Researcher: The target is a BppU N-terminal domain-containing protein from an uncultured Caudovirales phage.

Target sequence: MSLNFSHIKADTFDQVNFELKINDVAKNLTGAIIRMQLRTNADNVTPALSLTSVGSAGITITSPTAGLFRINTQIIDIPVYDYEYDIEIKFADNTVKTYVQGIFSITQEITR

Starting antibody Fv, numbered sequentially along its heavy (H:) and light (L:) chains: VH: QVQLQQSGAEVMKPGASVKISCKGTGYTFTYYNIEWVKQRPGHGLERIGEINPKSGVANYNEKFRGKATFTADKSSKTAYMQLSSLTSEDSAVYYCARASHYFGWMGYWGQGTSVTVSS VL: DVLMTQTPLSLPVSLGDQASISCRSSQSLENRFGINKLEWYLQKPGQSPKLLIYKASNRASGVPDRFSGSGSGTDFTLKISRVEAEDLGVYYCFQTQHKTATFGGGTKLEIK

The predicted pose of the binder on its target:
């Protein structure tokens, strides 16, 4: 799934809810770990932003058996740029899949 | 009127260190990374790396790891590059640059700082 | 590392001519979203480089429409429809798709 975001630097990013289904059947997220990273280029050793479902650090699995998770409401205050991102899910059986990817654009506010 | 103003030319002896400054004006300094680029005569342009001036996190081209060190001072709106253990290979013009606010990697450039390493 | 090859090394022209400059990469510069991570820069004599083209074909702000970028994958072209004296200098392509973001060797555009 390709999904692009546009967000004003240092504004509150409103939560985004996801439902994961395979052939209209909810994918069980029990024991899964979800990660999302934003990067500018391949030279970045550290991503510009790193979110994880571990400890609900920017991502929360809201109903594992229903395949529900979200990107949490949070302040996003990284440099102005068009970042590449994906959302990776590591399942309890150690299967790793990327389900969501796209461009995450950070822009500067006009009103000051 | 984004401007990147670099420090003046430097003449250095082998083995010394030099620190080049890049002051950013006309924009919010902490909002954009600062890129550093080397240009030797006859060798074209070579990207050294970048710094996030808010966090201080730097990323280096592996070729320059241990040679170049980036810092930034938010209060003076100035980024710095230090080159250590200078040799004749370090004689070049060095540029700082900032990303364009709509696109691109290096939309705004400083005027360049010439470093000459001679005995 | 990605090898970036520009041709020709030197391109003598008369004012008003069309000019065509080639940049070839050893690996595809197209990301998984179909975006070609290639830029063109002009360095006029005694000046700093200036961004002309980003994402292979988009003109930067203030760049005249006589400049056009095209190509995809490994083969890219910068065209100048009618060369003016202010267009003289060295043109560099630059890739940001692969680790160690890399400039091409340059193409000098000069008067015959």
């Amino acid at each position: 799934m390709s999904l692009n975001f546009s967000h004003i630097k240092a504004d509150t990013f409103d939560q985004v809810n996801f439902e994961l289904k395979i052939n209209d059947v909810a994918k069980n997220l029990t024991g899964a770990i979800i990660r999302m990273q934003l990067r500018t280029n391949a030279d970045n050793v550290t991503p510009a932003l790193s979110l994880t479902s571990v400890g609900s650090a920017g991502i929360t699995i809201t109903s594992p058996t229903a395949g529900l998770f979200r990107i949490n409401t949070q302040i996003i205050d990284i440099p102005v740029y068009d970042y590449e991102y994906d959302i990776e899910i590591k399942f309890a059986d150690n299967t790793v899949k990327t389900y969501v990817q796209g461009i995450f654009s950070i822009t500067q506010e006009i009103t000051r | 009127q984004v401007q990147l103003q670099q420090s003046g030319a430097e003449v250095m002896k082998p083995g010394a260190s030099v620190k080049i400054s890049c002051k950013g004006t006309g924009y919010t300094f902490t909002y954009y990374n600062i890129e550093w680029v080397k240009q030797r005569p006859g060798h074209g342009l070579e990207r050294i790396g970048e710094i996030n001036p808010k966090s201080g996190v730097a990323n280096y081209n592996e070729k320059f790891r241990g040679k170049a060190t980036f810092t930034a001072d938010k209060s003076s709106k100035t980024a710095y590059m230090q080159l250590s253990s200078l040799t004749s290979e370090d004689s070049a013009v060095y540029y700082c640059a900032r990303a364009s606010h709509y696109f691109g990697w290096m939309g705004y450039w400083g005027q360049g700082t010439s470093v000459t390493v001679s005995s | 590392d990605v090898l970036m090859t520009q041709t020709p090394l030197s391109l003598p022209v008369s004012l008003g001519d069309q000019a065509s400059i080639s940049c070839r990469s050893s690996q595809s510069l197209e990301n998984r979203f179909g975006i070609n991570k290639l830029e063109w820069y002009l360095q006029k004599p005694g000046q700093s480089p200036k961004l002309l083209i980003y994402k292979a074909s988009n003109r930067a702000s203030g760049v005249p429409d006589r400049f056009s970028g095209s190509g995809s994958g490994t083969d890219f072209t910068l065209k100048i429809s009618r060369v003016e004296a202010e267009d003289l200098g060295v043109y560099y392509c630059f890739q940001t798709q692969h680790k160690t973001a890399t400039f091409g060797g340059g193409t000098k555009l000069e008067i015959k």

Modeller: Every structure here, and every gain, loss or lack of change, is a computed estimate rather than a measurement.

Researcher: What happens with H:Y31Q and L:R32L together?

Modeller: The pair is predicted to be deleterious. H:Y31 in CDR-H1 normally packs against target K9, V80, Q108 and E109, hydrogen bonding to E109 and the V80 backbone. L:R32 in CDR-L1 forms a salt bridge with target D86 and a hydrogen bond with Q101. The variant has no reliable pose, so losing either the ring or the charge could be responsible.

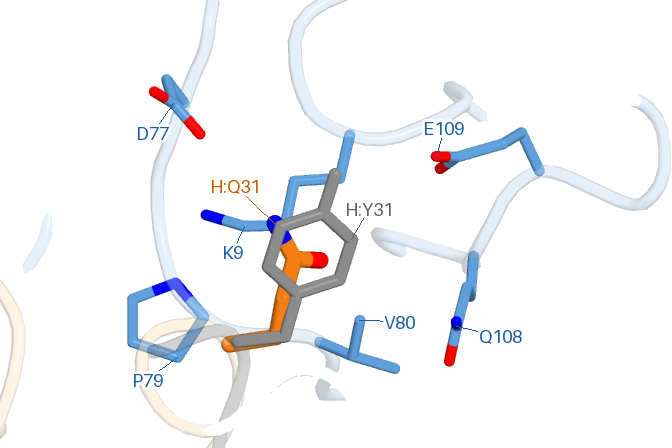
H:Y31Q laid onto the earlier pose near target K9, V80, Q108 and E109, with the old side chain gray, the new one orange and target residues blue. Here and below, any dashes link polar atoms that lie close in one sampled model; a bond that most other predictions lack is treated as absent in the text.

Researcher: What about L:T100S in CDR-L3?

Modeller: It is predicted to be neutral, so the starting design remains the running best. Threonine only grazes target D43, and serine makes no lasting contact, suggesting that the missing methyl group contributes little.

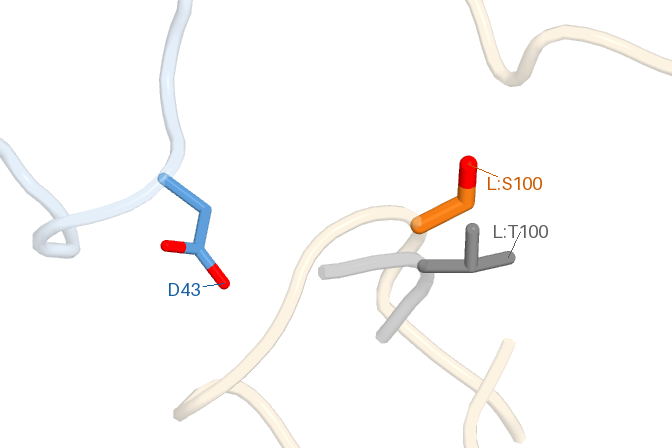
L:T100S beside target D43.

Researcher: And H:K54N with L:A101H?

Modeller: That variant is predicted to be deleterious. H:K54 in CDR-H2 sits near the like-charged target K9 but forms a salt bridge with D77, which asparagine cannot do. L:A101 in CDR-L3 hydrogen bonds through its backbone to target D43, and a bulkier histidine might disturb that. With the new pose uncertain, both explanations remain possible.

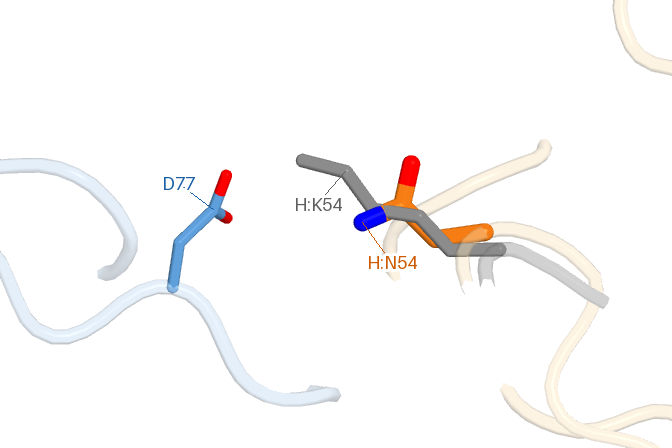
H:K54N beside target D77.

Researcher: How do H:Y32R and L:N31K fare?

Modeller: They are predicted to be strongly deleterious. H:Y32 in CDR-H1 rests on target V80 and hydrogen bonds to Q108, while L:N31 in CDR-L1 hydrogen bonds to target E84. Both become long, positive side chains, and no dependable pose emerges. Lysine might seem a natural partner for E84, but the pairing hides its individual effect.

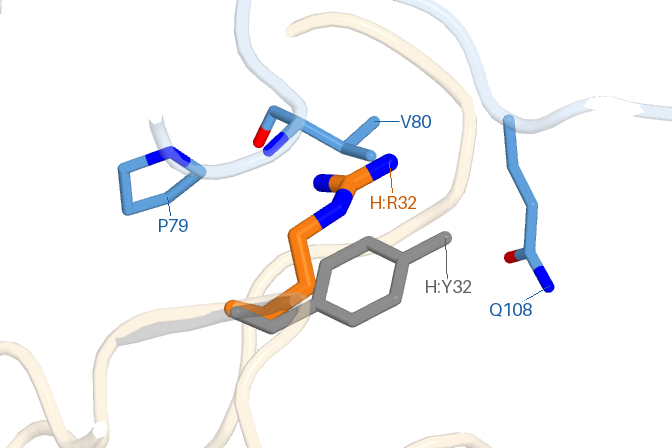
H:Y32R laid onto the earlier pose near target P79, V80 and Q108.

Researcher: What does H:N33R do?

Modeller: This CDR-H1 mutation is predicted to be beneficial and gives a new running best. Asparagine just brushes target P79, whereas arginine packs against Y81, so the extra reach probably helps. Elsewhere, L:N31 gains packing on target E84 and L:K37 a hydrogen bond to the T40 backbone, although L:I35 loses its packing on I103.

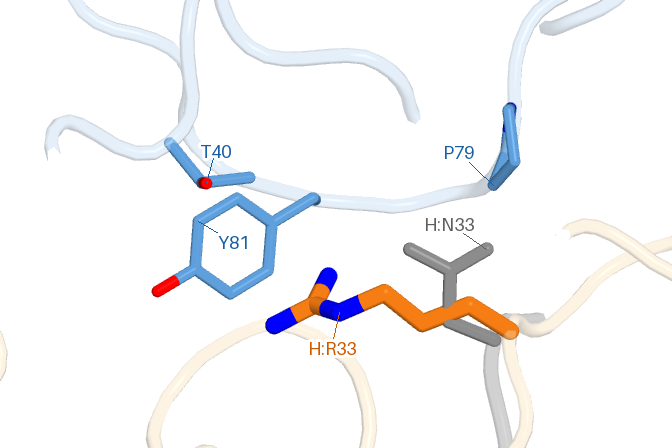
H:N33R with target T40, P79 and Y81.

Researcher: What if H:W105R is added in CDR-H3?

Modeller: The predicted effect is neutral, and it is not kept. Tryptophan packs on target Y81 and hydrogen bonds to it, while arginine retains only the packing. Meanwhile H:R33 leaves Y81 to pack on target P79 and Y83, hydrogen bonding to the latter. These gains and losses may roughly cancel.

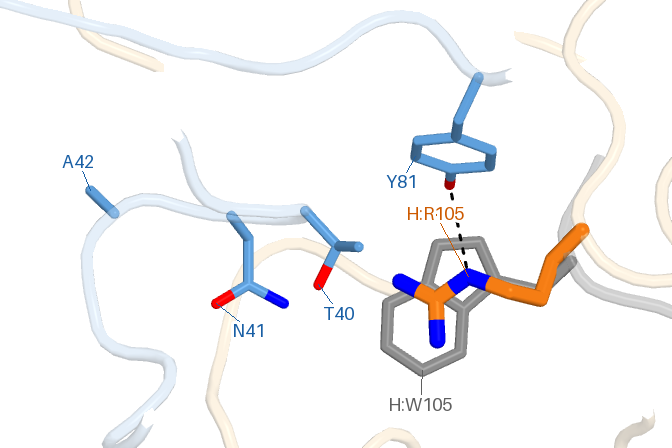
H:W105R with target T40, N41, A42 and Y81.

Researcher: How about H:N59D with L:A101L?

Modeller: Together they are predicted to be beneficial, and both join the running best. Their own contacts explain little. Position H:59 in CDR-H2 trades a glancing contact with target T46 for one with N44, and L:101 goes from no stable contact to skimming N41. In CDR-H3, H:F103 gains packing on target V80 and Y81, and H:W105 on T40, though it loses its hydrogen bond to Y81. The benefit may be indirect, and neither mutation can claim it alone.

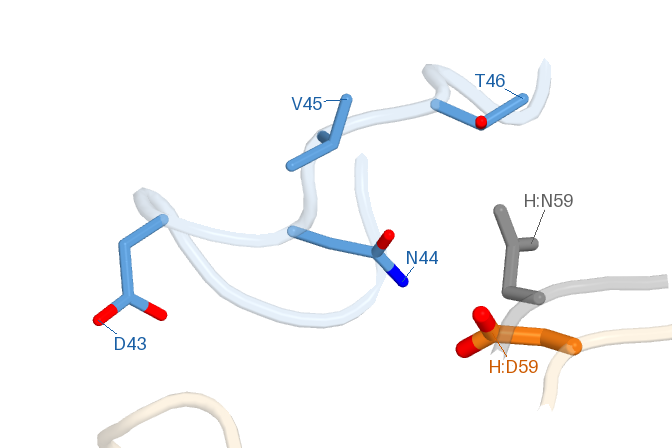
H:N59D near target D43, N44, V45 and T46.

Researcher: What comes of H:Y32Q, H:R33I and L:L101T?

Modeller: The combination is predicted to be strongly deleterious. It removes the tyrosine that engages target V80 and Q108, the arginine now lying loosely along P79 to Y81, and the leucine skimming N41. The variant cannot be placed with confidence. Disruption of CDR-H1 is plausible, but the effects cannot be separated.

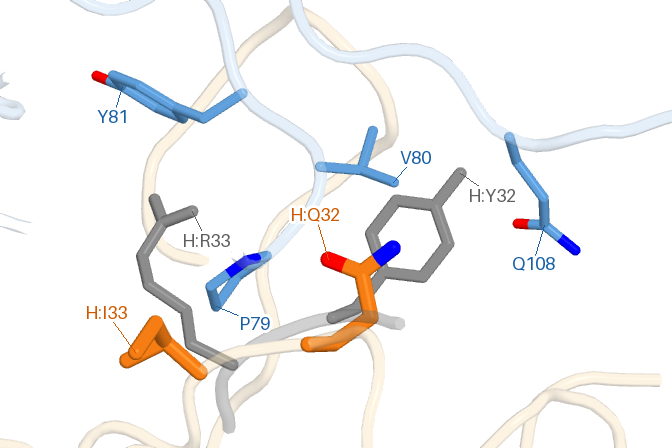
H:Y32Q and H:R33I with target P79, V80, Y81 and Q108.

Researcher: And H:S100G together with H:W105R?

Modeller: This CDR-H3 pair is predicted to be beneficial and is carried forward. Neither serine nor glycine holds a contact with the target, and arginine keeps tryptophan's packing on Y81 but not on T40. H:R33 gains packing and a hydrogen bond with target Y83, and H:K54 packs on D77. Glycine may let the loop settle differently, but the background has also changed since H:W105R was neutral alone, so glycine's role is unproven.

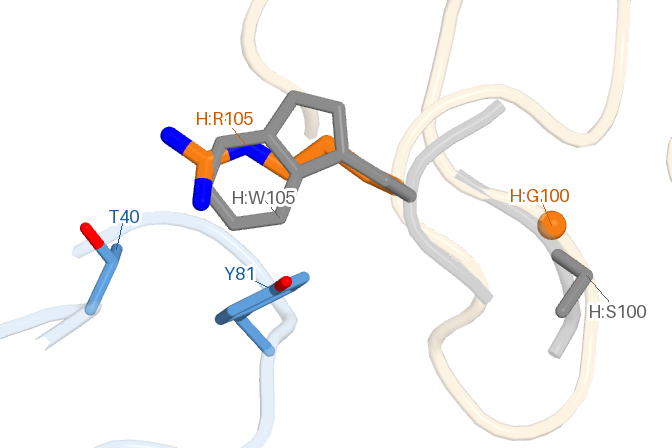
H:W105R and H:S100G with target T40 and Y81.

Researcher: What does H:Y32L do by itself?

Modeller: It is predicted to be strongly deleterious. Leucine still packs on target V80, but the hydrogen bond to Q108 disappears, as does the packing of H:K54 on D77. Hydrophobic contact alone appears insufficient here. Tyrosine probably suits the site because it offers a broad ring and a polar group at its far end.

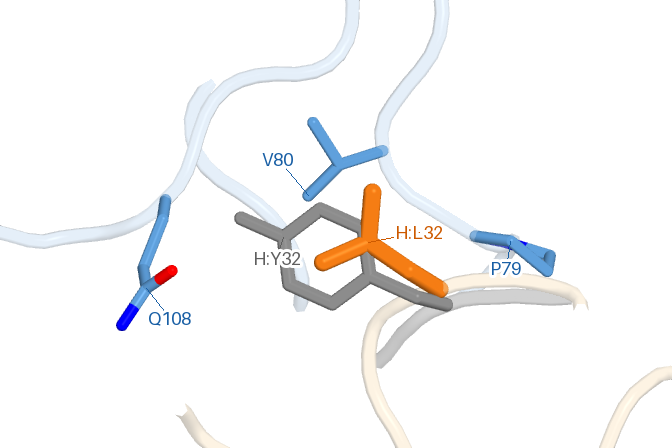
H:Y32L with target P79, V80 and Q108.

Researcher: What about L:T96V in CDR-L3?

Modeller: The prediction is neutral, leaving the running best unchanged. Threonine and valine have similar shapes and both make only marginal contact with target N41, so the hydroxyl seems dispensable.

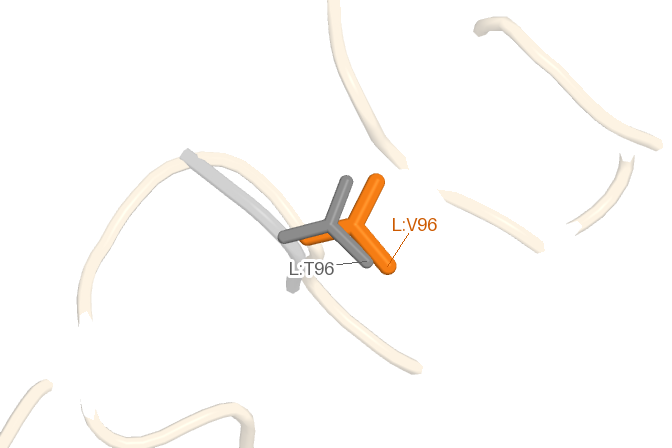
L:T96V, with no target residue close enough to be drawn.

Researcher: How do H:A99L, L:Q97N and L:L101P fare together?

Modeller: They are predicted to be beneficial, and all enter the running best. In CDR-H3, alanine packs on target Y81, while the larger leucine also reaches V80, although H:Y31 loses its own packing there. In CDR-L3, L:N97 gives up the backbone hydrogen bond that glutamine makes to target N41, and L:P101 has no persistent contact. L:H98 gains hydrogen bonds to target N41 and D43, while L:K99 loses its backbone bond to D43. Fuller hydrophobic packing, the rearranged light-chain bonds or both could explain the gain.

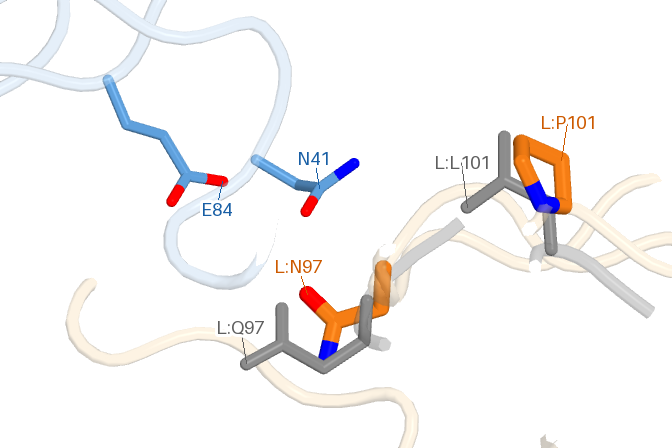
L:Q97N and L:L101P with target N41 and E84.

Researcher: What happens with H:Y32H, H:R105L and L:R32Y?

Modeller: That set is predicted to be strongly deleterious. The antibody adopts a different pose, in which H:H32 and H:L105 lose the hold their predecessors have on target V80, Q108 and Y81. L:Y32 abandons the arginine's bonds to target D86 and Q101, instead packing on R39 and A42 and hydrogen bonding to the A42 backbone. Those new contacts apparently fail to compensate, though no single mutation can be blamed.

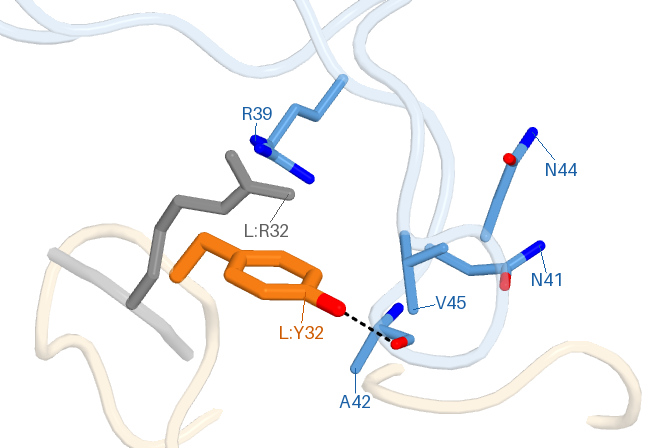
L:R32Y near target R39, N41, A42, N44 and V45, with the old binder laid onto the new pose.

Researcher: And H:L99E with H:F103Y?

Modeller: These are predicted to be strongly deleterious. Leucine and phenylalanine both pack on target V80 and Y81, with the phenylalanine also reaching D82. Glutamate instead hydrogen bonds to T40, and tyrosine scarcely meets Y81. The pose shifts, and H:Y31 moves onto target P79, losing its packing on K9 and Q108 and its backbone bond to V80. The patch probably prefers nonpolar partners, but the charge and the hydroxyl are not tested separately.

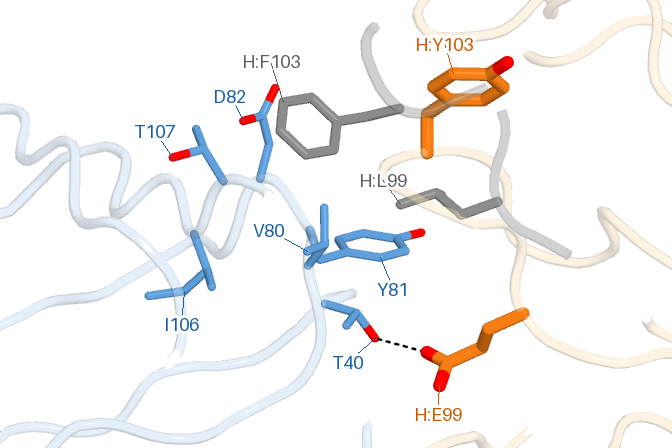
H:F103Y and H:L99E with target T40, V80, Y81, D82, I106 and T107.

Researcher: Which design is best overall?

Modeller: It is the one carrying H:N33R, H:N59D, H:A99L, H:S100G, H:W105R, L:Q97N and L:A101P. It is predicted to be much better than the start, with a confidently modelled interface.

Its sequence is: VH: QVQLQQSGAEVMKPGASVKISCKGTGYTFTYYRIEWVKQRPGHGLERIGEINPKSGVADYNEKFRGKATFTADKSSKTAYMQLSSLTSEDSAVYYCARLGHYFGRMGYWGQGTSVTVSS VL: DVLMTQTPLSLPVSLGDQASISCRSSQSLENRFGINKLEWYLQKPGQSPKLLIYKASNRASGVPDRFSGSGSGTDFTLKISRVEAEDLGVYYCFQTNHKTPTFGGGTKLEIK

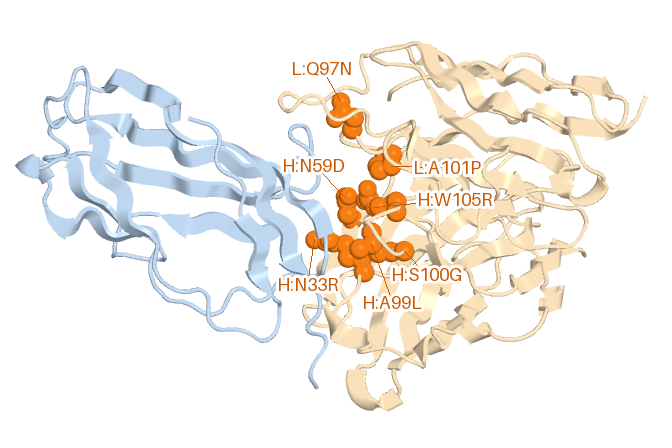
The whole final complex, with the target pale blue, the binder pale orange and side chains that differ from the start as orange spheres.

Researcher: What does this target want from a binder?

Modeller: The predictions favor a heavy chain that covers target P79 to Y83, with nonpolar H:L99 and H:F103 against V80 and Y81. The long H:R33 reaches P79 and Y83, and either arginine or tryptophan at H:105 can pack on Y81. Tyrosines at H:31 and H:32 combine packing with hydrogen bonds around V80, Q108 and E109. The clearest single-mutation evidence supports H:Y32 and H:R33.

The modelled interface also pairs positive side chains with target acids: H:K54 with D77, L:K55 with D82, L:K37 with E84 and L:R32 with D86. L:F33 and L:I35 supply hydrophobic cover for I103, and L:H98 hydrogen bonds to N41 and D43. Conservative changes at L:96 and L:100 appear to be tolerated.

Above all, the predictions argue against replacing H:Y32. More tentatively, since the evidence comes from combined mutations, they argue against replacing H:Y31, removing the charge at H:54 or L:32, or making H:99 and H:103 more polar.